# Nanobody edits against the LexA repressor DNA-binding domain-containing protein of Enterococcus

A histidine near the C-terminal end of the target is the most distinctive residue of this site, because its aromatic, polar ring can both pack and hydrogen-bond. The target is the LexA repressor DNA-binding domain-containing protein from Enterococcus; LexA proteins are best known for repressing DNA-damage response genes. The binder is a nanobody. Every structure, contact and outcome below is a computer prediction, and none has been measured.

Target sequence: MKTANRILLCIFNYRQEHDYSPAVREICGIVGLSSSSTVHKYMNRLREQKLINYVDGKSRTTTITAKGHKLVHELLNQHKKLSL

Starting nanobody: QVQLQESGGGLVQAGGSLRLSCAASGRDFDLYSMGWFRQAPGKEREFVAAIGAMSGSTKYVDSVKGRFTISRDNSKNTVYLEMNSLKPEDTAVYYCGAILMTTRTTTSVSGVDYWGQGTQVTVSS

Modelled complex:
């Protein structure tokens, strides 16, 4: 699975569990990336693709767009179908 | 098709310890929250412990809190239940369950997508 999609799924899962958004450092730990700058790079790509929104320089502001939620469900449905 | 296989059950004296394992087949194990459930004779299957998909956050039923520890090793596709200070009322068949991360509730039998076959735990007085 592409790293950007793993980060999207990480944000989705975290928000379900905590009812607030993860900090970048928490995303690093969860997805196994050593650098916050690498996570920021992927998050900027996700925002450019209109899959997430966040406020530059402010922690825990990441939200998932309607397009982002659609991709989350497509990724998980496709995986579930392939597994079955 | 996700397949789950429990192991580590057995007979133990009250106050003793057991470690259950659940090996999962299939890819992307970290997309599933994993749970342990148990069913005593004549009773309905009930929630025991769960560990979150990616975050690894844990939940426990009150009766096992402080005595049982759930953990997972994603490199081995395995979830564990370390059971300490066992009591006769812990006697049950223990089932491993896999719950895809789109399901918000990890503590409900109805939310489980895939079940293992179960492993018997018997605690003698």
């Amino acid at each position: 699975m592409k790293t950007a999609n793993r980060i999207l799924l990480c944000i989705f899962n975290y928000r379900q569990e905590h009812d607030y958004s993860p900090a970048v450092r928490e995303i690093c730990g969860i997805v196994g990336l050593s650098s916050s700058s690498t996570v920021h790079k992927y998050m900027n790509r996700l925002r450019e693709q209109k899959l997430i929104n966040y406020v530059d320089g402010k922690s825990r502001t990441t939200t998932i767009t309607a397009k982002g939620h659609k991709l989350v469900h497509e990724l998980l449905n496709q995986h579930k179908k392939l597994s079955l | 098709q996700v397949q789950l296989q429990e192991s580590g059950g057995g007979l133990v004296q009250a106050g003793g310890s057991l470690r259950l394992s659940c090996a999962a087949s299939g890819r992307d194990f970290d997309l599933y929250s994993m749970g342990w459930f148990r069913q005593a004779p004549g009773k309905e299957r009930e929630f025991v412990a769960a560990i979150g998909a990616m975050s690894g956050s844990t939940k426990y039923v009150d009766s096992v809190k402080g005595r049982f520890t759930i953990s997972r090793d994603n490199s081995k596709n395995t979830v564990y239940l370390e059971m300490n200070s066992l009591k006769p009322e812990d006697t049950a068949v223990y089932y491993c369950g896999a719950i895809l991360m789109t399901t918000r509730t990890t503590t409900s039998v109805s939310g489980v997508d895939y079940w293992g076959q179960g492993t018997q735990v018997t605690v003698s007085s």

The histidine is target H79. In the starting model, binder D28 hydrogen-bonds to it and packs on it, and binder L31 packs on it too. Nearby, binder D30 forms a salt bridge with target R6. Binder M54, in CDR2, packs on target R6, L9, C10 and I30, while binder S55 and S57 hydrogen-bond to target E17. From CDR3, binder M101 packs on target L9, F12, N13 and L76, L100 and T102 also reach L76, R104 pairs with target D19, and D113 pairs with target K80. The start is the first best design so far.

Trial 1. The edits are L100I and R104W, both in CDR3. Together they are predicted to diminish binding by a large margin, so the start stays the best design so far. I100 still packs on target L76 and adds H79 and K80. R104 had hydrogen-bonded to the backbone of target Q16 and formed a salt bridge with D19; W104 makes no lasting contact. Tryptophan has no positive charge to offer D19, which probably contributes.

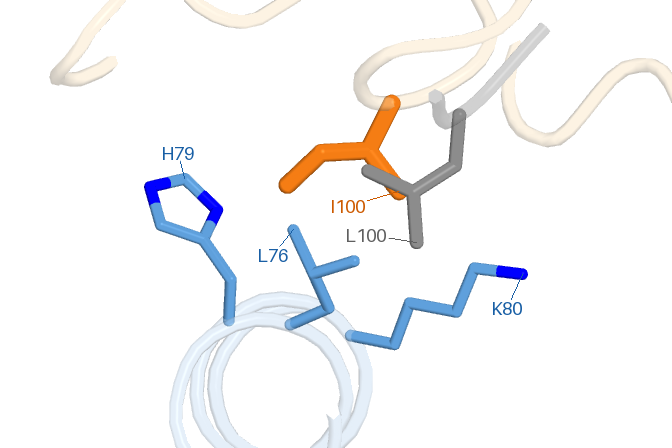
Close-up of L100I, with the old side chain in gray, the new one in orange and target residues L76, H79 and K80 in blue. Throughout, dashed lines are the polar contacts of just the one model drawn; the text goes by what most predictions agree on, which may be fewer bonds.

Trial 2. D28T and D30L change neighboring CDR1 positions. The pair is far inferior by the score, and the start is kept. D28 had bonded to and packed on target H79, and D30 had paired with target R6. The model no longer settles on a trustworthy arrangement, so new contacts cannot be read, but both edits remove a negative charge, and leucine cannot form the salt bridge with R6.

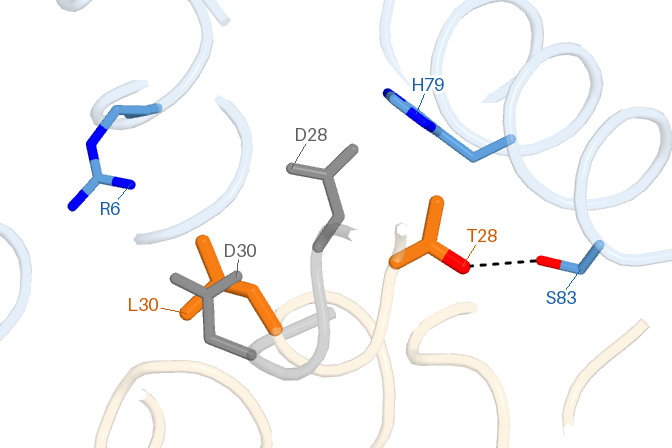
Close-up of D28T and D30L near target residues R6, H79 and S83.

Trial 3. L31P in CDR1 is paired with Y114F in CDR3. Predicted affinity decreases greatly, leaving the start in place. L31 had packed on target H79, whereas Y114 had only grazed target K80. With the binder's placement now uncertain, the contacts do not say which edit matters more; proline's rigid ring may disturb the loop.

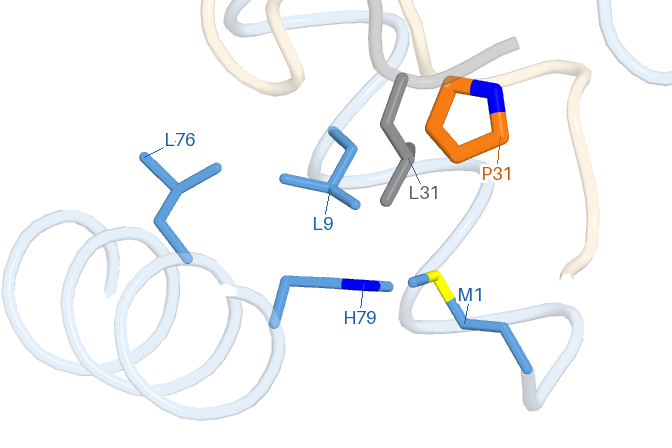
Close-up of L31P near target residues M1, L9, L76 and H79.

Trial 4. The edits are R27G in CDR1 and S57A in CDR2. They are predicted to destabilize the complex plainly, and the start remains the best design so far. Binder residue 27 has only marginal contact either way. S57 had hydrogen-bonded to target E17; A57 merely packs on it, since alanine has no hydroxyl. The D28 bond to target H79 and the R104 salt bridge with target D19 also disappear, so the loss cannot be assigned to one edit.

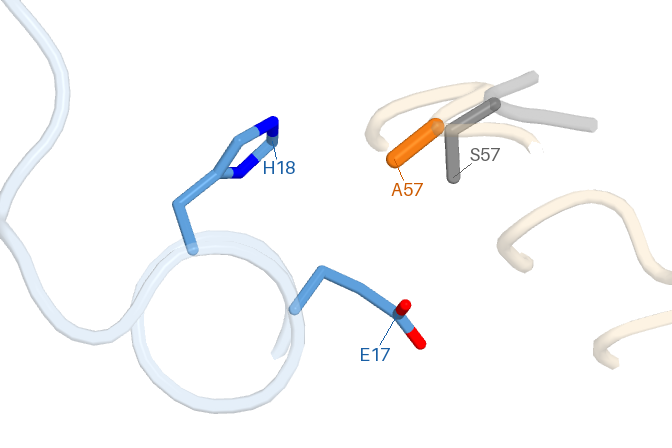
Close-up of S57A near target residues E17 and H18.

Trial 5. D30S and L100I are tried together. The result is much inferior by the score, and the start carries on. D30 had held target R6 by a salt bridge, and L100 had packed on target L76. No dependable pose replaces these contacts. Serine is uncharged and cannot restore the ionic pairing, a likely part of the problem, though the effect of I100 is not separated.

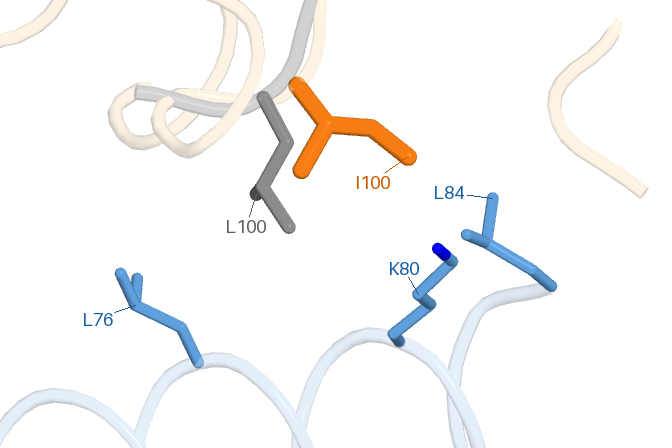
Close-up of L100I near target residues L76, K80 and L84.

Trial 6. D28I alters CDR1 while S55P alters CDR2. Binding is predicted to diminish strongly; the start is retained. D28 had both hydrogen-bonded to and packed on target H79, and S55 had hydrogen-bonded to target E17. Neither isoleucine nor proline has a side chain that can form such bonds, which may explain some of the loss. The new placement is too uncertain to show more.

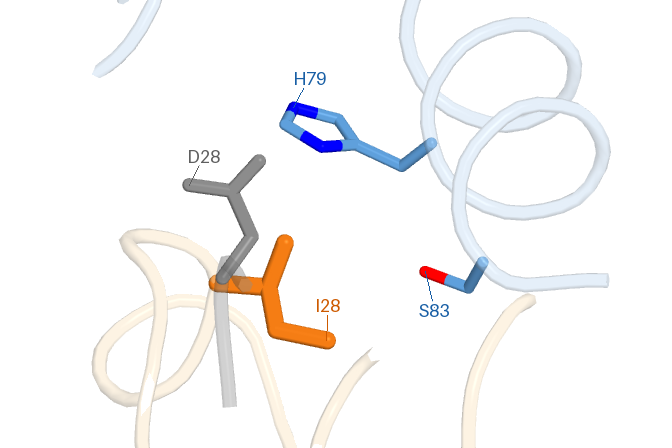
Close-up of D28I near target residues H79 and S83.

Trial 7. D30N and Y32A both fall in CDR1. The complex is predicted to be heavily destabilized, and the start stays in front. Asparagine is close to aspartate in size but lacks its charge, so the salt bridge from binder residue 30 to target R6 is probably what suffers there. Y32 had only light contact with target H79, and alanine removes its ring. The uncertain pose leaves the two effects entangled.

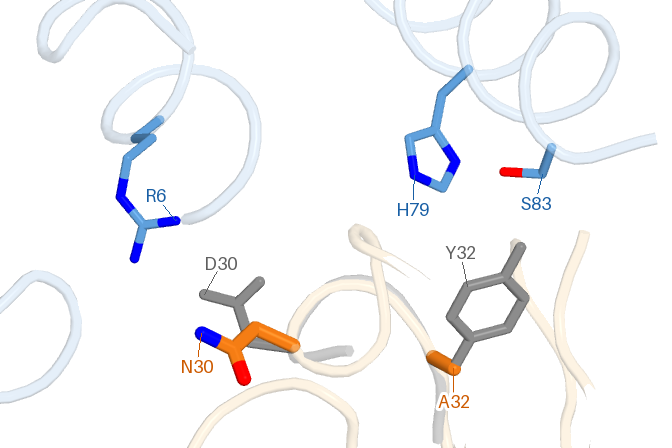
Close-up of D30N and Y32A, with the variant laid onto the earlier design's pose, near target residues R6, H79 and S83.

Trial 8. The edits are L31V and R104Y. Predicted affinity falls by a wide margin, and the start is still the best design so far. V31 keeps its packing on target H79 and adds L76, so lost contact at that position does not explain the result. Y104, by contrast, has no lasting partner where R104 had engaged target Q16 and D19. The missing positive charge is the more plausible cause.

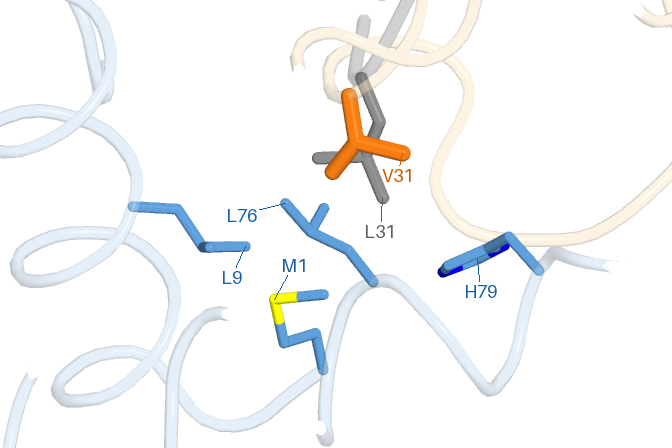
Close-up of L31V near target residues M1, L9, L76 and H79.

Trial 9. S55W in CDR2 comes with R104T in CDR3. This combination is vastly inferior by the score, so the start is carried forward. W55 swaps a hydrogen bond to target E17 for packing on E17, H18 and I30, yet the backbone bond from binder M54 to target N13 is lost. T104 makes no steady contact. Threonine is short and uncharged, so it cannot replace arginine's pairing with D19; whether the bulky W55 also hurts is unresolved.

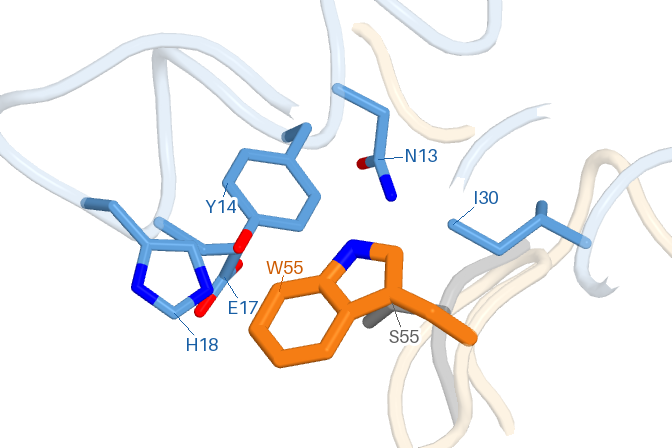
Close-up of S55W near target residues N13, Y14, E17, H18 and I30.

Trial 10. Y32L and M101I are the edits. Their joint effect is a large predicted loss of binding, and the start holds its place. M101 had packed on target L9, F12, N13 and L76, with its backbone hydrogen-bonded to Q16. Isoleucine is also nonpolar but branched and less flexible, so it may fit that surface less well. The model gives no reliable pose to test this, and Y32L may contribute.

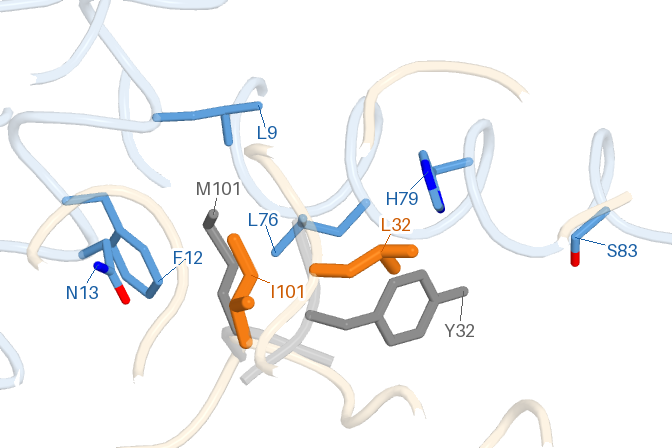
Close-up of M101I and Y32L near target residues L9, F12, N13, L76, H79 and S83.

Trial 11. D28Y and D30G return to CDR1. The pair is predicted to destabilize the complex severely; the start remains. Y28 still packs on target H79 but loses the hydrogen bond, while G30 leaves target R6 without its partner. Glycine has no side chain to carry a charge, which fits the loss. New contacts elsewhere, such as binder T102 on target H73, do not make up for it.

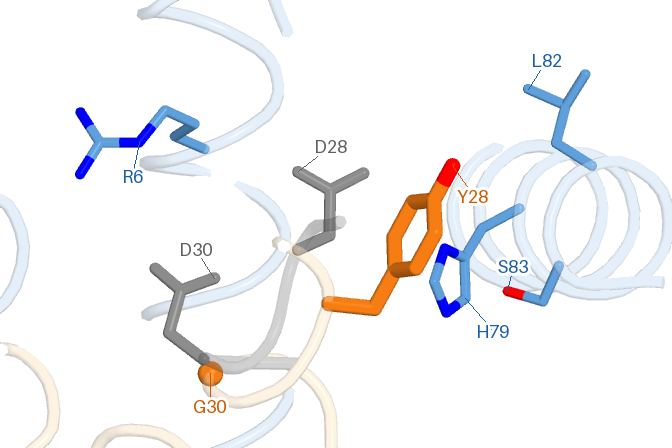
Close-up of D28Y and D30G near target residues R6, H79, L82 and S83.

Trial 12. Y32L is now joined by M54F. Predicted affinity drops steeply, and the start is not replaced. M54 had packed among target R6, L9, C10 and I30, with its backbone bonded to N13. Phenylalanine is nonpolar too, but its rigid ring may not fit where a flexible chain did. With no settled pose, that remains a guess, and Y32L is equally open to blame.

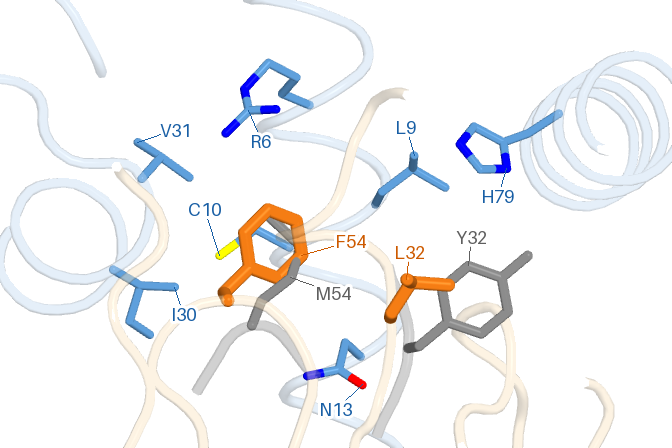
Close-up of M54F and Y32L near target residues R6, L9, C10, N13, I30, V31 and H79.

Trial 13. The edits are R27S and D113Q. They are plainly inferior by the score, leaving the start as the best design so far. R27 had only brushed target H79, but D113 had formed a salt bridge with target K80, and Q113 makes no lasting contact. Glutamine is neutral, so the lost charge pairing is a reasonable partial explanation. The edits were not tested apart.

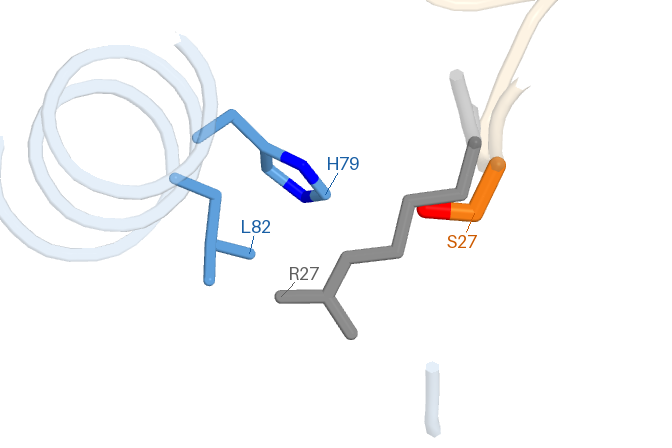
Close-up of R27S near target residues H79 and L82.

Trial 14. D28F and D30T are made side by side in CDR1. Binding is predicted to weaken drastically, so the start persists. F28 packs on target H79 and also on M1, but T30 has no steady contact with the target. Added aromatic packing therefore does not rescue the pair, probably because threonine cannot supply the negative charge that faced target R6.

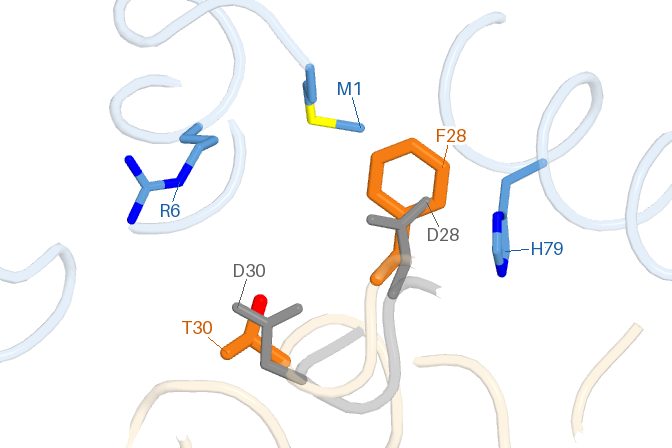
Close-up of D28F and D30T near target residues M1, R6 and H79.

Trial 15. S55V and S57V both change CDR2. The pair is predicted to boost binding clearly, and this variant becomes the best design so far. Both serines had hydrogen-bonded to target E17. V55 instead packs on target N13, Y14 and E17, with a backbone hydrogen bond to N13, and V57 packs on E17. The larger nonpolar side chains probably gain more by packing than the serines gained by bonding, though the share of each is unknown.

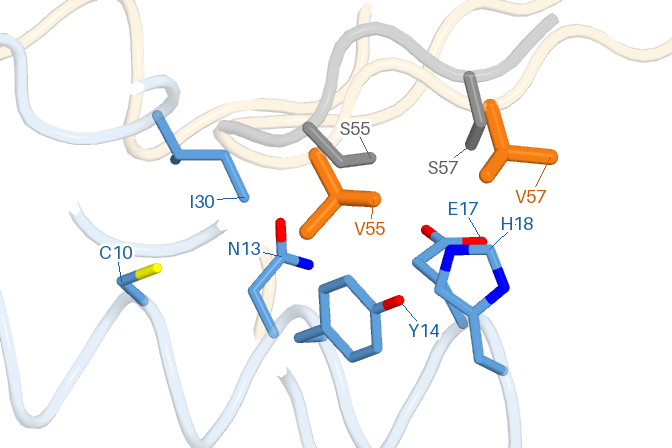
Close-up of S55V and S57V near target residues C10, N13, Y14, E17, H18 and I30.

Trial 16. D28Y and Y32N are introduced into the improved design. Predicted affinity decreases plainly, so the Trial 15 design is kept. Y28 packs on target M1, H79 and L82, and N32 hydrogen-bonds to H79 where Y32 had packed. Meanwhile binder L31 and L100 lose target L76, and M101 loses L9. The weaker nonpolar packing may outweigh the local gains.

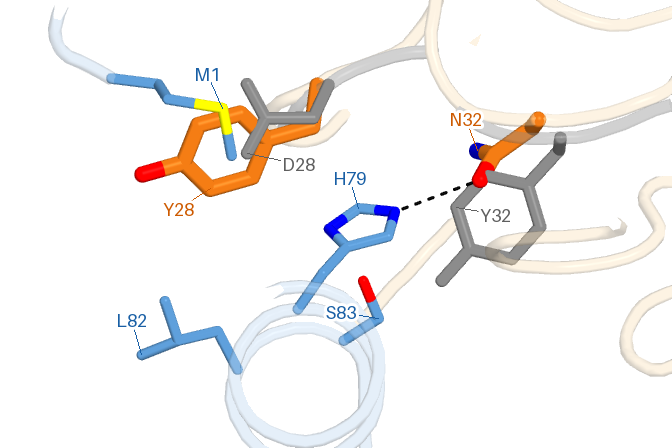
Close-up of D28Y and Y32N near target residues M1, H79, L82 and S83.

Trial 17. The edits are M54L and T102V. They are predicted to destabilize the complex to a plain degree, and the Trial 15 design stays. L54 keeps target L9, C10 and the backbone bond to N13 but gives up R6 and I30, perhaps because leucine is shorter than methionine. V102 gains a backbone bond to target Q16 while losing H73 and L76. Either edit could be responsible.

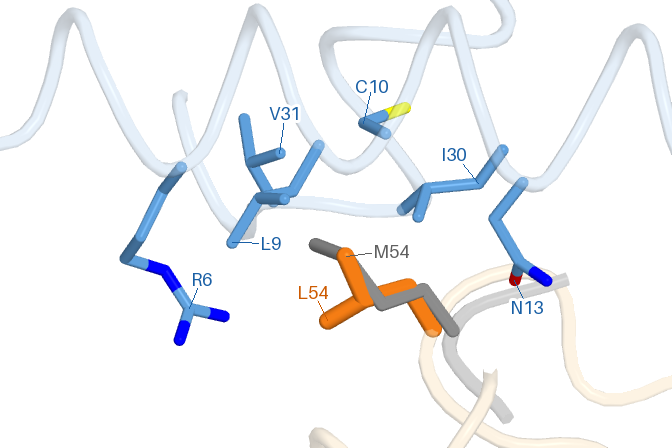
Close-up of M54L near target residues R6, L9, C10, N13, I30 and V31.

Trial 18. S33I in CDR1 is combined with T102Y in CDR3. The result is clearly superior by the score, and it becomes the best design so far. I33 has no steady target contact. Y102 packs on target L76 and N77 and hydrogen-bonds to N77, while its backbone bonds to Q16. Tyrosine's ring and hydroxyl suit this mixed surface, a likely source of the gain, though S33I was not tested alone.

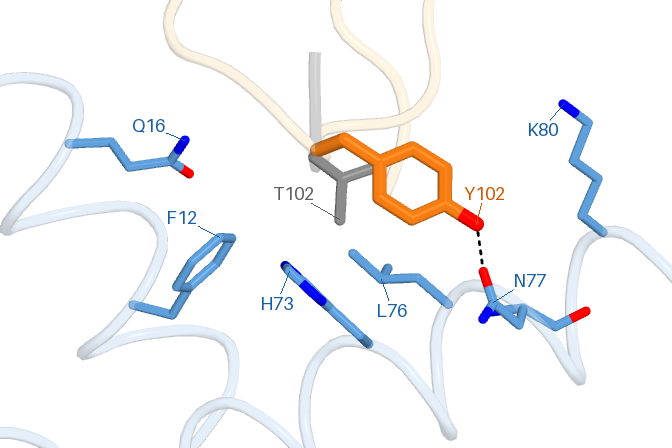
Close-up of T102Y near target residues F12, Q16, H73, L76, N77 and K80.

Trial 19. V55S and M101L are applied to the Trial 18 design. Binding is predicted to diminish sharply, and the Trial 18 design is kept. V55 had packed on target N13, Y14 and E17, and M101 on L9, N13 and L76. Serine is smaller and more polar, so it probably gives up packing, but the pose is unreliable and the part played by M101L is unclear.

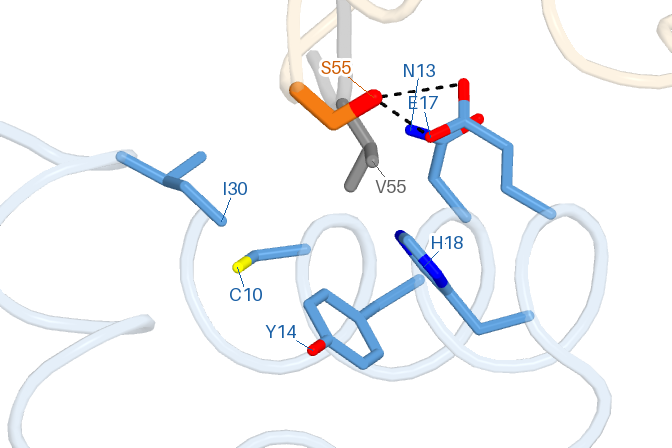
Close-up of V55S near target residues C10, N13, Y14, E17, H18 and I30.

The overall best is the Trial 18 design, which carries S33I, S55V, S57V and T102Y and is predicted to bind far better than the start.

Final nanobody: QVQLQESGGGLVQAGGSLRLSCAASGRDFDLYIMGWFRQAPGKEREFVAAIGAMVGVTKYVDSVKGRFTISRDNSKNTVYLEMNSLKPEDTAVYYCGAILMYTRTTTSVSGVDYWGQGTQVTVSS

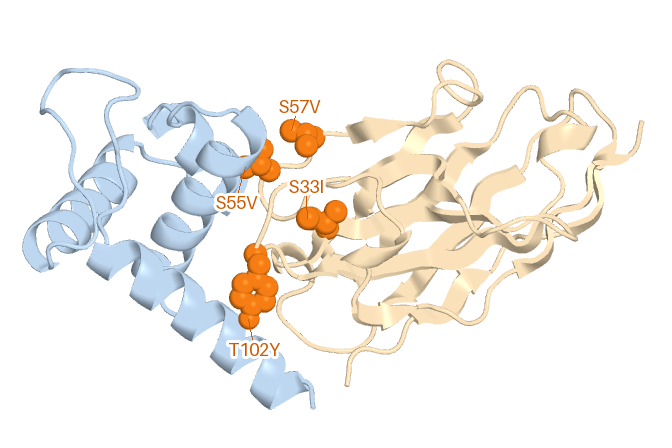
The whole final complex, with the target in pale blue, the binder in pale orange and the side chains that differ from the start as orange spheres.

What this target wants from a binder, as far as the predictions show, is charge at the edges and nonpolar packing between them. They favor a negative charge at binder position 30 to face target R6: every neutral replacement fares much worse, though always alongside another edit. Aspartate at 28 is also favored beside target H79, since aromatic substitutes keep the packing but never come out ahead. Arginine at 104 suits target Q16 and D19, and its uncharged replacements all accompany large losses.

In the middle, methionine at 54 and 101 is favored against the nonpolar surface around target L9, with C10 and I30 near the first and L76 near the second. Valines at 55 and 57 suit the patch by target N13, Y14 and E17, while tyrosine at 102 suits L76 and N77. Leucine at 31 and 100 and tyrosine at 32 are best left alone, although no trial isolates them. The predictions advise against removing the charges at 30 and 104, placing proline at 31 or 55, or assuming that extra contacts mean stronger binding: several variants gain contacts and still rank lower.